Mutating an antibody Fv against a pyrrolo-quinoline quinone repeat domain-containing protein

The target is a pyrrolo-quinoline quinone repeat domain-containing protein, or possibly one domain of it: MVDDTVYVGSYDNSVYALDAVTGMQRWHFETDGGVVSSPAVVDGTVYVGSFDNSVYALDAVTGTQQWRFETHDSVESSPAVVDGTVYIGSNDNYVYALDTATGKQQWCFETDDEVESSPAVVDGTVYVGSHDNSVYALGDGD

The starting Fv, numbered sequentially along each chain: VH: EVQLVQSGPELKKPGASVKVSCKASGYTFTQYDMNWVRQAPGQGLEWMGWINTATGEPTYADDFKGRFVFSLDTSVSTAYLQISSLKAEDTAVYYCERESISSNWGQGTLVTVSS VL: DIQVTQSPSSLSASVGDRVTITCITSTDVFGQINWYQQKPGKVPKLLISGAKYLQPGVPSRFSGSGSGTDFTLTISSLQPEDVATYYCLQLIGIYYTFGQGTKVEIK

Backbone model:
Amino acid sequence: MVDDTVYVGSYDNSVYALDAVTGMQRWHFETDGGVVSSPAVVDGTVYVGSFDNSVYALDAVTGTQQWRFETHDSVESSPAVVDGTVYIGSNDNYVYALDTATGKQQWCFETDDEVESSPAVVDGTVYVGSHDNSVYALGDGD
Amino acid sequence: EVQLVQSGPELKKPGASVKVSCKASGYTFTQYDMNWVRQAPGQGLEWMGWINTATGEPTYADDFKGRFVFSLDTSVSTAYLQISSLKAEDTAVYYCERESISSNWGQGTLVTVSS
Amino acid sequence: DIQVTQSPSSLSASVGDRVTITCITSTDVFGQINWYQQKPGKVPKLLISGAKYLQPGVPSRFSGSGSGTDFTLTISSLQPEDVATYYCLQLIGIYYTFGQGTKVEIK
């Protein structure tokens, strides 16, 4: 009963919020490209990537945009949100760390190919795969 | 086609106020933040701050906290810069710039403050 | 706040010369550097985003490079229409900073 909304991206360029019980649409938000990224929902905000090269933060209740961060290629990676930071890969070969409140970049890490895989965060270390055939472990101190 | 059309030049006396408009077209206004940039005569570009066009929340560079106010009218896709208590050193061209990898600039608005 | 130092402040070069302009930041900006061209009497125009990504329609003689705190704009063969002032902008976080600008002239 606590979590009764499902958030899903679509190739029709939209993010949908649906009632988990009835399936009725509560809202949708249209981007300029397909949305294959799986939304992450933290503290009333939905984070998602789009084929329009952007990462979006949307109000979970209203679907209104809180911020947008633009990369240089499609964002297929699903976000990981930990301790006020959004971690996400882009097909521009970077892993980005974005501030949850502002959407501004805190740092990035360049790999040698597209970052399509979704980051996992364990004990402050970000693990992410790249199409360069490597898995990277990215830490605060290192 | 993304376009930012700014209001015309202003001639003001010290102590007056001015409101510069920046009307956007060709894109979803609330999806891109708006920067404001100042350029005094013969000087370089100076970033003043930005406004989140979806939430209306402004951020100001330290030198622009106080007399400079960013605002919006999303119903007409327009951003505003208001400067109160004008000083001679406020004489400059003021640009709006859509924050994007493609970057789009308004044509600039000359504000002249002269006794 | 992040300081940005451009060098040189001005330069004069002949048509066909290789020109380099540097932008040094006080802290790592993780490639969040844009380069702008402002021709006399014109509005600024973005040339390069993300330190190295050339904007559509910008001639290939322009390129950007660098990482960490040191960034470079290169014009491989200066042309008469490249007479302008060039600015770098660091845009990491919520506070952006322009470099002082580099005025490029033809000898």
């Amino acid at each position: 009963m606590v979590d009764d909304t499902v958030y899903v991206g679509s190739y029709d360029n939209s993010v949908y919020a649906l009632d988990a019980v009835t399936g009725m649409q509560r809202w949708h938000f249209e981007t300029d490209g397909g949305v294959v990224s799986s939304p992450a929902v933290v503290d009333g905000t939905v984070y998602v990537g789009s084929f329009d090269n952007s990462v979006y933060a949307l109000d979970a209740v209203t679907g209104t945009q809180q911020w947008r961060f633009e990369t240089h290629d499609s964002v297929e990676s699903s976000p990981a949100v930990v301790d006020g930071t959004v971690y996400i890969g882009s097909n521009d070969n970077y892993v980005y760390a974005l501030d949850t409140a502002t959407g501004k970049q805190q740092w990035c890490f360049e790999t040698d190919d597209e970052v399509e895989s979704s980051p996992a965060v364990v004990d402050g270390t970000v693990y992410v795969g790249s199409h360069d055939n490597s898995v990277y472990a990215l830490g605060d101190g290192d | 086609e993304v376009q930012l059309v700014q209001s015309g030049p202003e001639l003001k006396k010290p102590g007056a106020s001015v409101k510069v408009s920046c009307k956007a077209s060709g894109y979803t206004f609330t999806q891109y933040d708006m920067n404001w940039v100042r350029q005094a005569p013969g000087q370089g570009l100076e970033w003043m701050g930005w406004i989140n066009t979806a939430t209306g929340e402004p951020t100001y560079a330290d030198d622009f906290k106080g007399r400079f106010v960013f605002s919006l009218d999303t119903s007409v896709s327009t951003a505003y810069l208001q400067i109160s208590s004008l000083k001679a050193e406020d004489t400059a061209v003021y640009y709006c710039e859509r924050e994007s990898i493609s970057s789009n600039w308004g044509q600039g608005t000359l504000v002249t403050v002269s006794s | 706040d992040i300081q940005v130092t451009q060098s040189p402040s001005s330069l004069s070069a002949s048509v066909g010369d290789r020109v380099t302009i540097t932008c040094i930041t006080s802290t790592d900006v993780f490639g969040q550097i844009n380069w702008y061209q402002q021709k006399p009497g014109k509005v600024p125009k973005l040339l390069i985003s993300g330190a190295k990504y050339l904007q559509p329609g910008v001639p290939s003689r322009f390129s950007g490079s660098g990482s960490g705190t040191d960034f470079t704009l290169t014009i491989s063969s200066l042309q008469p229409e490249d007479v302008a002032t060039y600015y770098c902008l660091q845009l990491i976080g919520i506070y952006y900073t322009f470099g002082q600008g580099t005025k490029v002239e033809i000898k």

Every structure and binding effect described here is predicted by computation, not measured.

The first mutant, light-chain S49F+G93Y, ranks far lower than the start. Phenylalanine replaces the framework serine's hydrogen bond to target H72 with simple contact, while the tyrosine reaches target Q106. Heavy-chain I101 also loses touch with target T71. Added bulk at either site could be responsible.

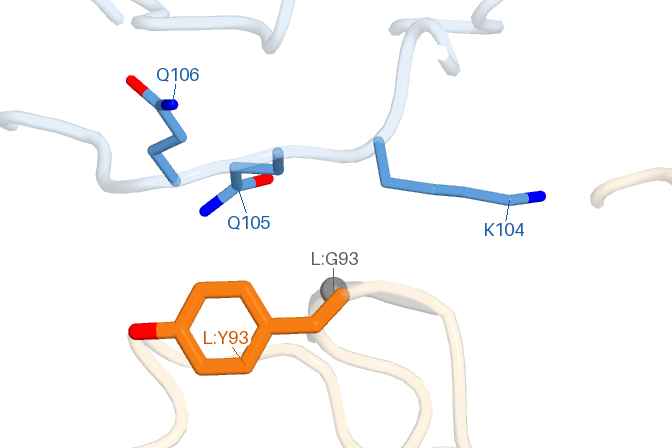
Light-chain G93Y beside target K104, Q105 and Q106, with the old side chain gray, the new one orange and target residues blue. These views use one predicted model apiece and draw its polar contacts as dashes; the text counts only contacts that most of the models share.

Heavy-chain Q31S with light-chain I92F+I94L ranks about level with the start, which remains the running best. Serine keeps a backbone hydrogen bond to target Q65 but gives up target F29, E30 and R68. Leucine preserves the old contacts, and phenylalanine settles against target Q106, perhaps compensating.

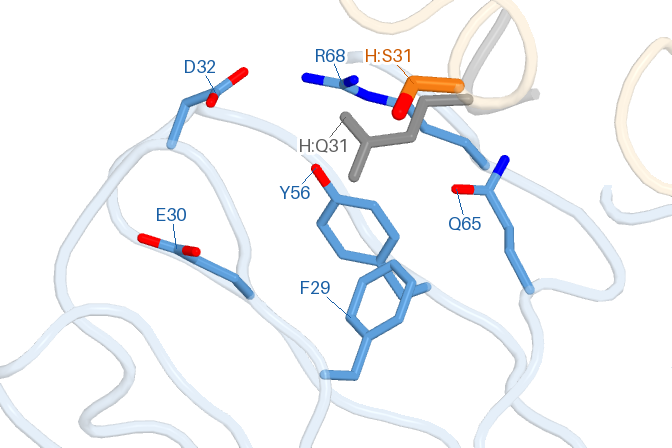
Heavy-chain Q31S with target F29, E30, D32, Y56, Q65 and R68.

Light-chain Y53T+Y96F comes out ahead in the prediction and becomes the running best. Threonine still rests against target H72. Phenylalanine lacks the hydroxyl that bonded to target K104, and that lysine gains a salt bridge with heavy-chain D33. A charged partner may suit it better, though neither mutation is tested alone.

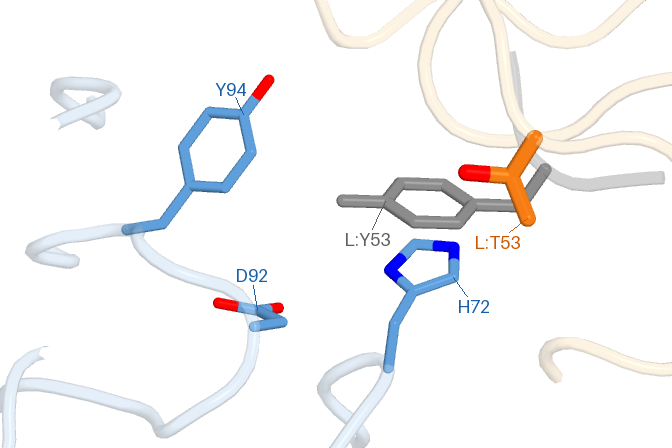
Light-chain Y53T with target H72, D92 and Y94.

On this background, heavy-chain Q31S with light-chain I92L+I94E is a predicted loss. Serine replaces a now loosely engaged glutamine, and leucine stays against target Q105. The glutamate keeps isoleucine's contact with target T102 but loses target K104, so a nearby acid does not guarantee a salt bridge.

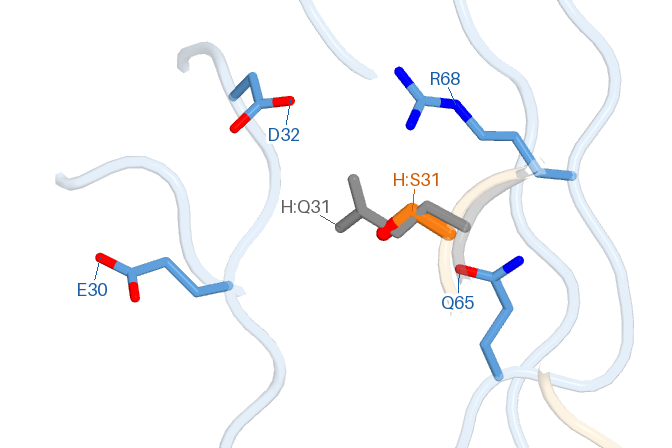
Heavy-chain Q31S with target E30, D32, Q65 and R68.

Heavy-chain T55H with light-chain K52F+I92Y ranks far lower. The original residues touch target Q66, E110 and Q105, respectively, and phenylalanine cannot reproduce the lysine's salt bridge. The mutant has no reliable modelled placement, so the cause remains uncertain.

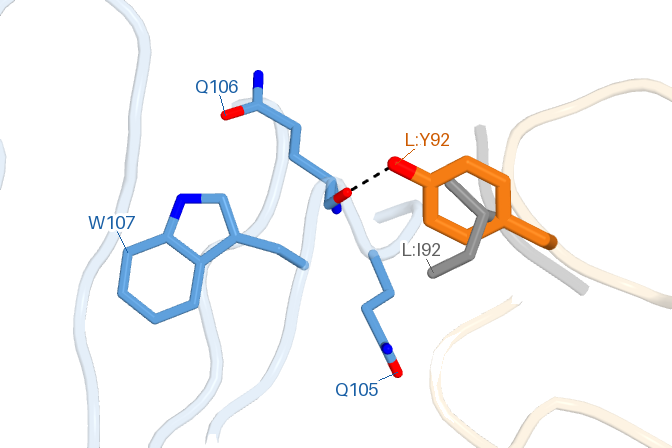
Light-chain I92Y with target Q105, Q106 and W107.

Heavy-chain I101N with light-chain T53Y+I92T is predicted to bind more weakly. Asparagine retains the contacts with target E70 and H72 and adds a hydrogen bond to the target T71 backbone, while tyrosine stays on target H72. However, threonine only grazes target Q105, and the heavy-chain D33 salt bridge disappears, possibly outweighing the additions.

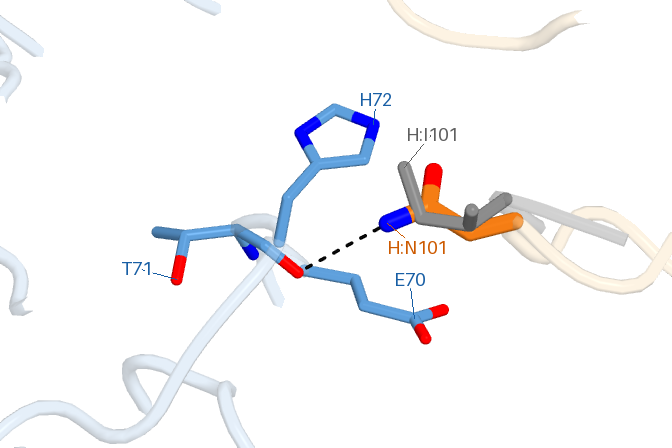
Heavy-chain I101N with target E70, T71 and H72.

Heavy-chain W50Y+I101K with light-chain I92Q comes out behind in the prediction. The smaller aromatic keeps target K104 but loses target T102, and the new lysine forms no salt bridge with target E70. Glutamine adds hydrogen bonds to target Q105 and Q106, but the heavy-chain D33 salt bridge is lost. New polar contacts may not repay the cost of shedding water.

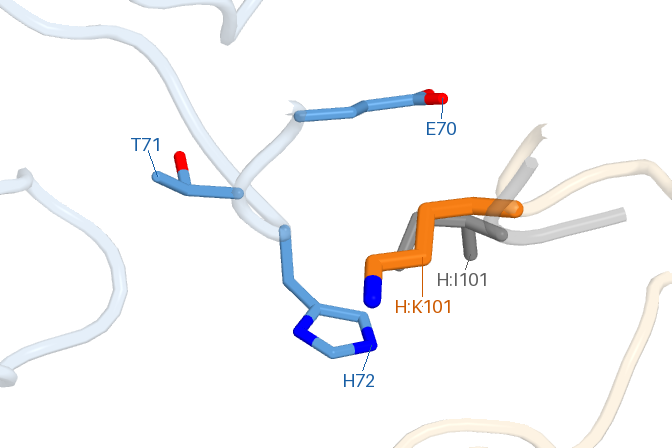
Heavy-chain I101K with target E70, T71 and H72.

Light-chain I94S+F96D brings a large predicted loss. Serine scarcely reaches target T102 and K104, which isoleucine covered, and aspartate finds no stable target partner. Removing two hydrophobic side chains plausibly loosens this region, since heavy-chain D33 and W50 also lose contacts there.

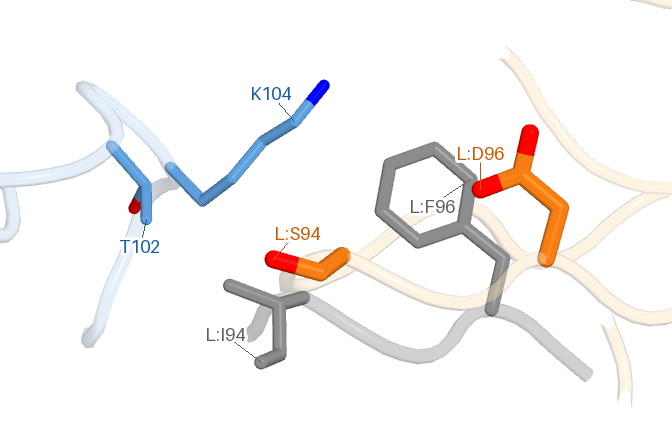
Light-chain I94S+F96D with target T102 and K104.

Heavy-chain T30N+A54T with light-chain S49F ranks lower. Both heavy-chain positions keep their contacts with target Q65, while phenylalanine again removes the hydrogen bond to target H72. Both mutants carrying it fall behind, suggesting that this site prefers the small polar serine.

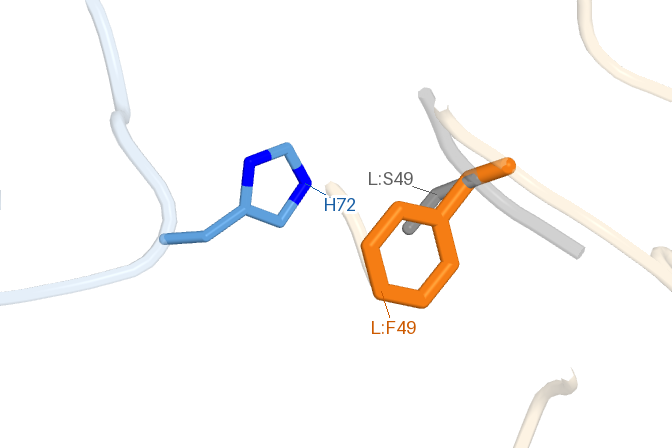
Light-chain S49F with target H72.

Heavy-chain Y32R+D33I with light-chain G50P is predicted to bind much more weakly. Arginine puts a positive charge where tyrosine engaged target R68, isoleucine removes an acid paired with target K104, and proline constrains a loop near target H72. Any of these could hurt, but the modelled complex is too uncertain to say.

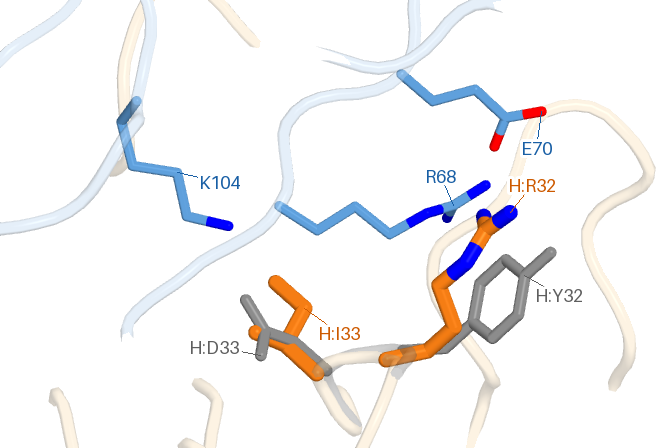
Heavy-chain Y32R+D33I laid onto the earlier design's pose, with target R68, E70 and K104.

Heavy-chain Q31R with light-chain G31H+T53Y is a predicted gain, and all three mutations carry forward. Where glutamine only brushed the surface, arginine forms a salt bridge with target D32, bonds to the target E30 backbone and lies along target T31, Y56 and R68. Histidine replaces a glycine that had no steady contact, meeting target Y94 and Y96 and hydrogen-bonding to the latter. The restored tyrosine stays against target H72. The added reach on both chains probably outweighs the losses, which include the heavy-chain D33 salt bridge.

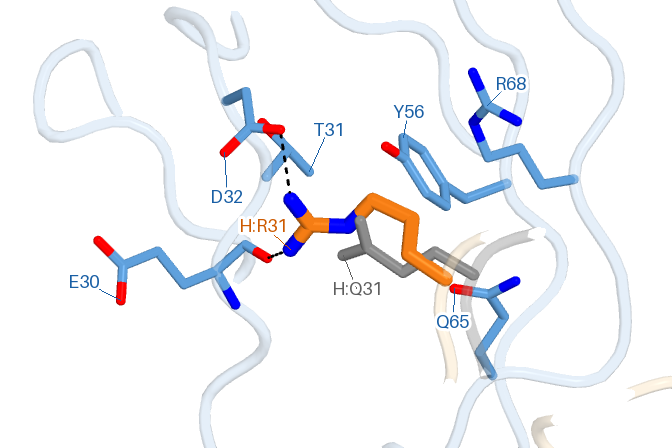
Heavy-chain Q31R with target E30, T31, D32, Y56, Q65 and R68.

Heavy-chain Y32L+N52Y with light-chain F96Y ranks lower than this new running best. Leucine still touches target R68. Heavy-chain Y52 trades asparagine's bond to the target Q66 backbone for contacts with target W67 and T102, and light-chain Y96 regains its bond to target K104. Heavy-chain R31 and I101 each lose some contact, but these exchanges do not clearly explain the result.

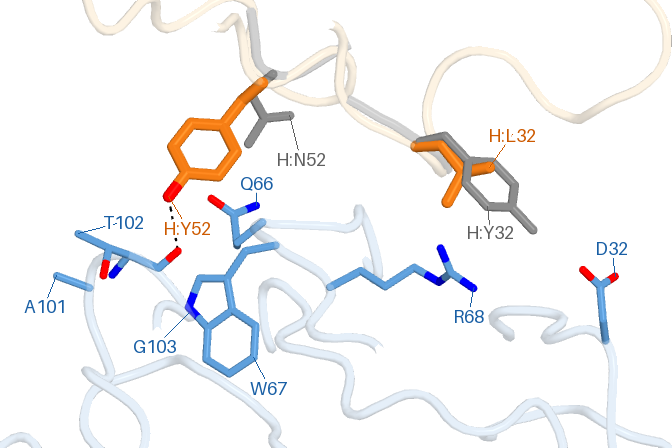
Heavy-chain Y32L+N52Y with target D32, Q66, W67, R68, A101, T102 and G103.

Heavy-chain R31V with light-chain F30P+I92L falls behind in the prediction. Valine bonds only through its backbone, forfeiting the salt bridge to target D32. Proline keeps target C108 but loses phenylalanine's contact with target W107, while leucine stays on target Q105. Either loss could account for the drop.

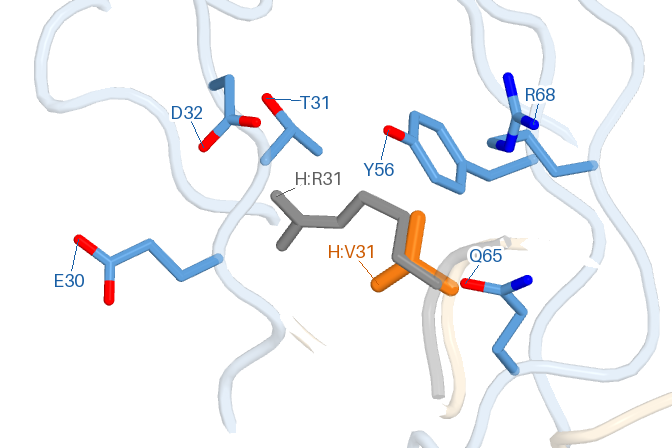
Heavy-chain R31V with target E30, T31, D32, Y56, Q65 and R68.

Heavy-chain W50E with light-chain Y53W+I92L is predicted to bind more tightly and is kept. Glutamate turns simple contact with target K104 into a salt bridge, and the broader tryptophan ring spans target H72 and Y94. Light-chain I94 lets go of target T102 and K104. Leucine merely preserves contact with target Q105, so the other two mutations are likelier contributors, though neither is isolated.

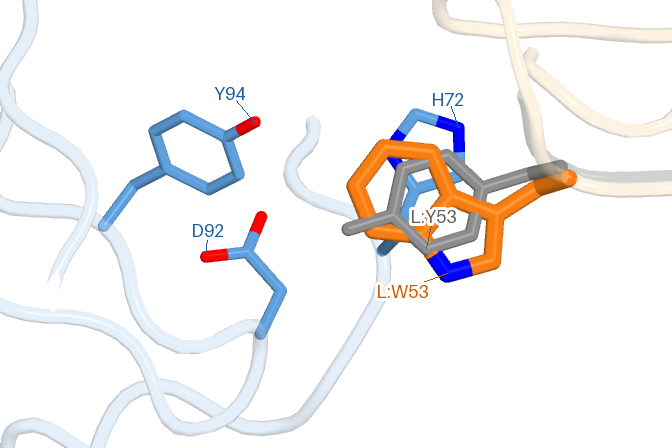
Light-chain Y53W with target H72, D92 and Y94.

This mutant is the overall best, ranking far higher than the start with a confidently predicted interface. It carries heavy-chain Q31R+W50E and light-chain G31H+Y53W+I92L+Y96F: VH: EVQLVQSGPELKKPGASVKVSCKASGYTFTRYDMNWVRQAPGQGLEWMGEINTATGEPTYADDFKGRFVFSLDTSVSTAYLQISSLKAEDTAVYYCERESISSNWGQGTLVTVSS VL: DIQVTQSPSSLSASVGDRVTITCITSTDVFHQINWYQQKPGKVPKLLISGAKWLQPGVPSRFSGSGSGTDFTLTISSLQPEDVATYYCLQLLGIYFTFGQGTKVEIK

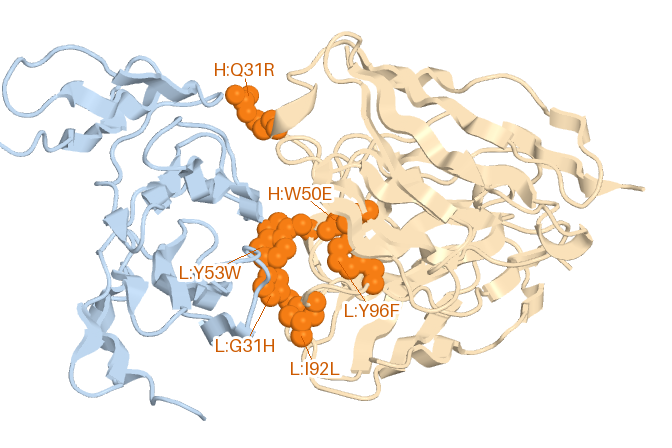
The final complex, with the target pale blue, the binder pale orange and side chains that differ from the start as orange spheres.

Although the mutations always come in groups, the predictions favor well-placed partners for this target's charges: heavy-chain R31 for target D32, heavy-chain E50 and E99 for target K104, and light-chain K52 for target E110. They also favor rings against its aromatic residues, with light-chain F30 on target W107, light-chain H31 on target Y94 and Y96, and light-chain W53 on target H72 and Y94.

The favored designs keep small hydrogen-bonding side chains at heavy-chain N52 and S100 and light-chain S49, and aliphatic ones at heavy-chain 101 and light-chain 92. The predictions weigh against bulk at light-chain 49, small polar or acidic replacements at light-chain 94 and 96, and shortening heavy-chain R31. More tentatively, they disfavor a positive charge at heavy-chain 32, beside target R68.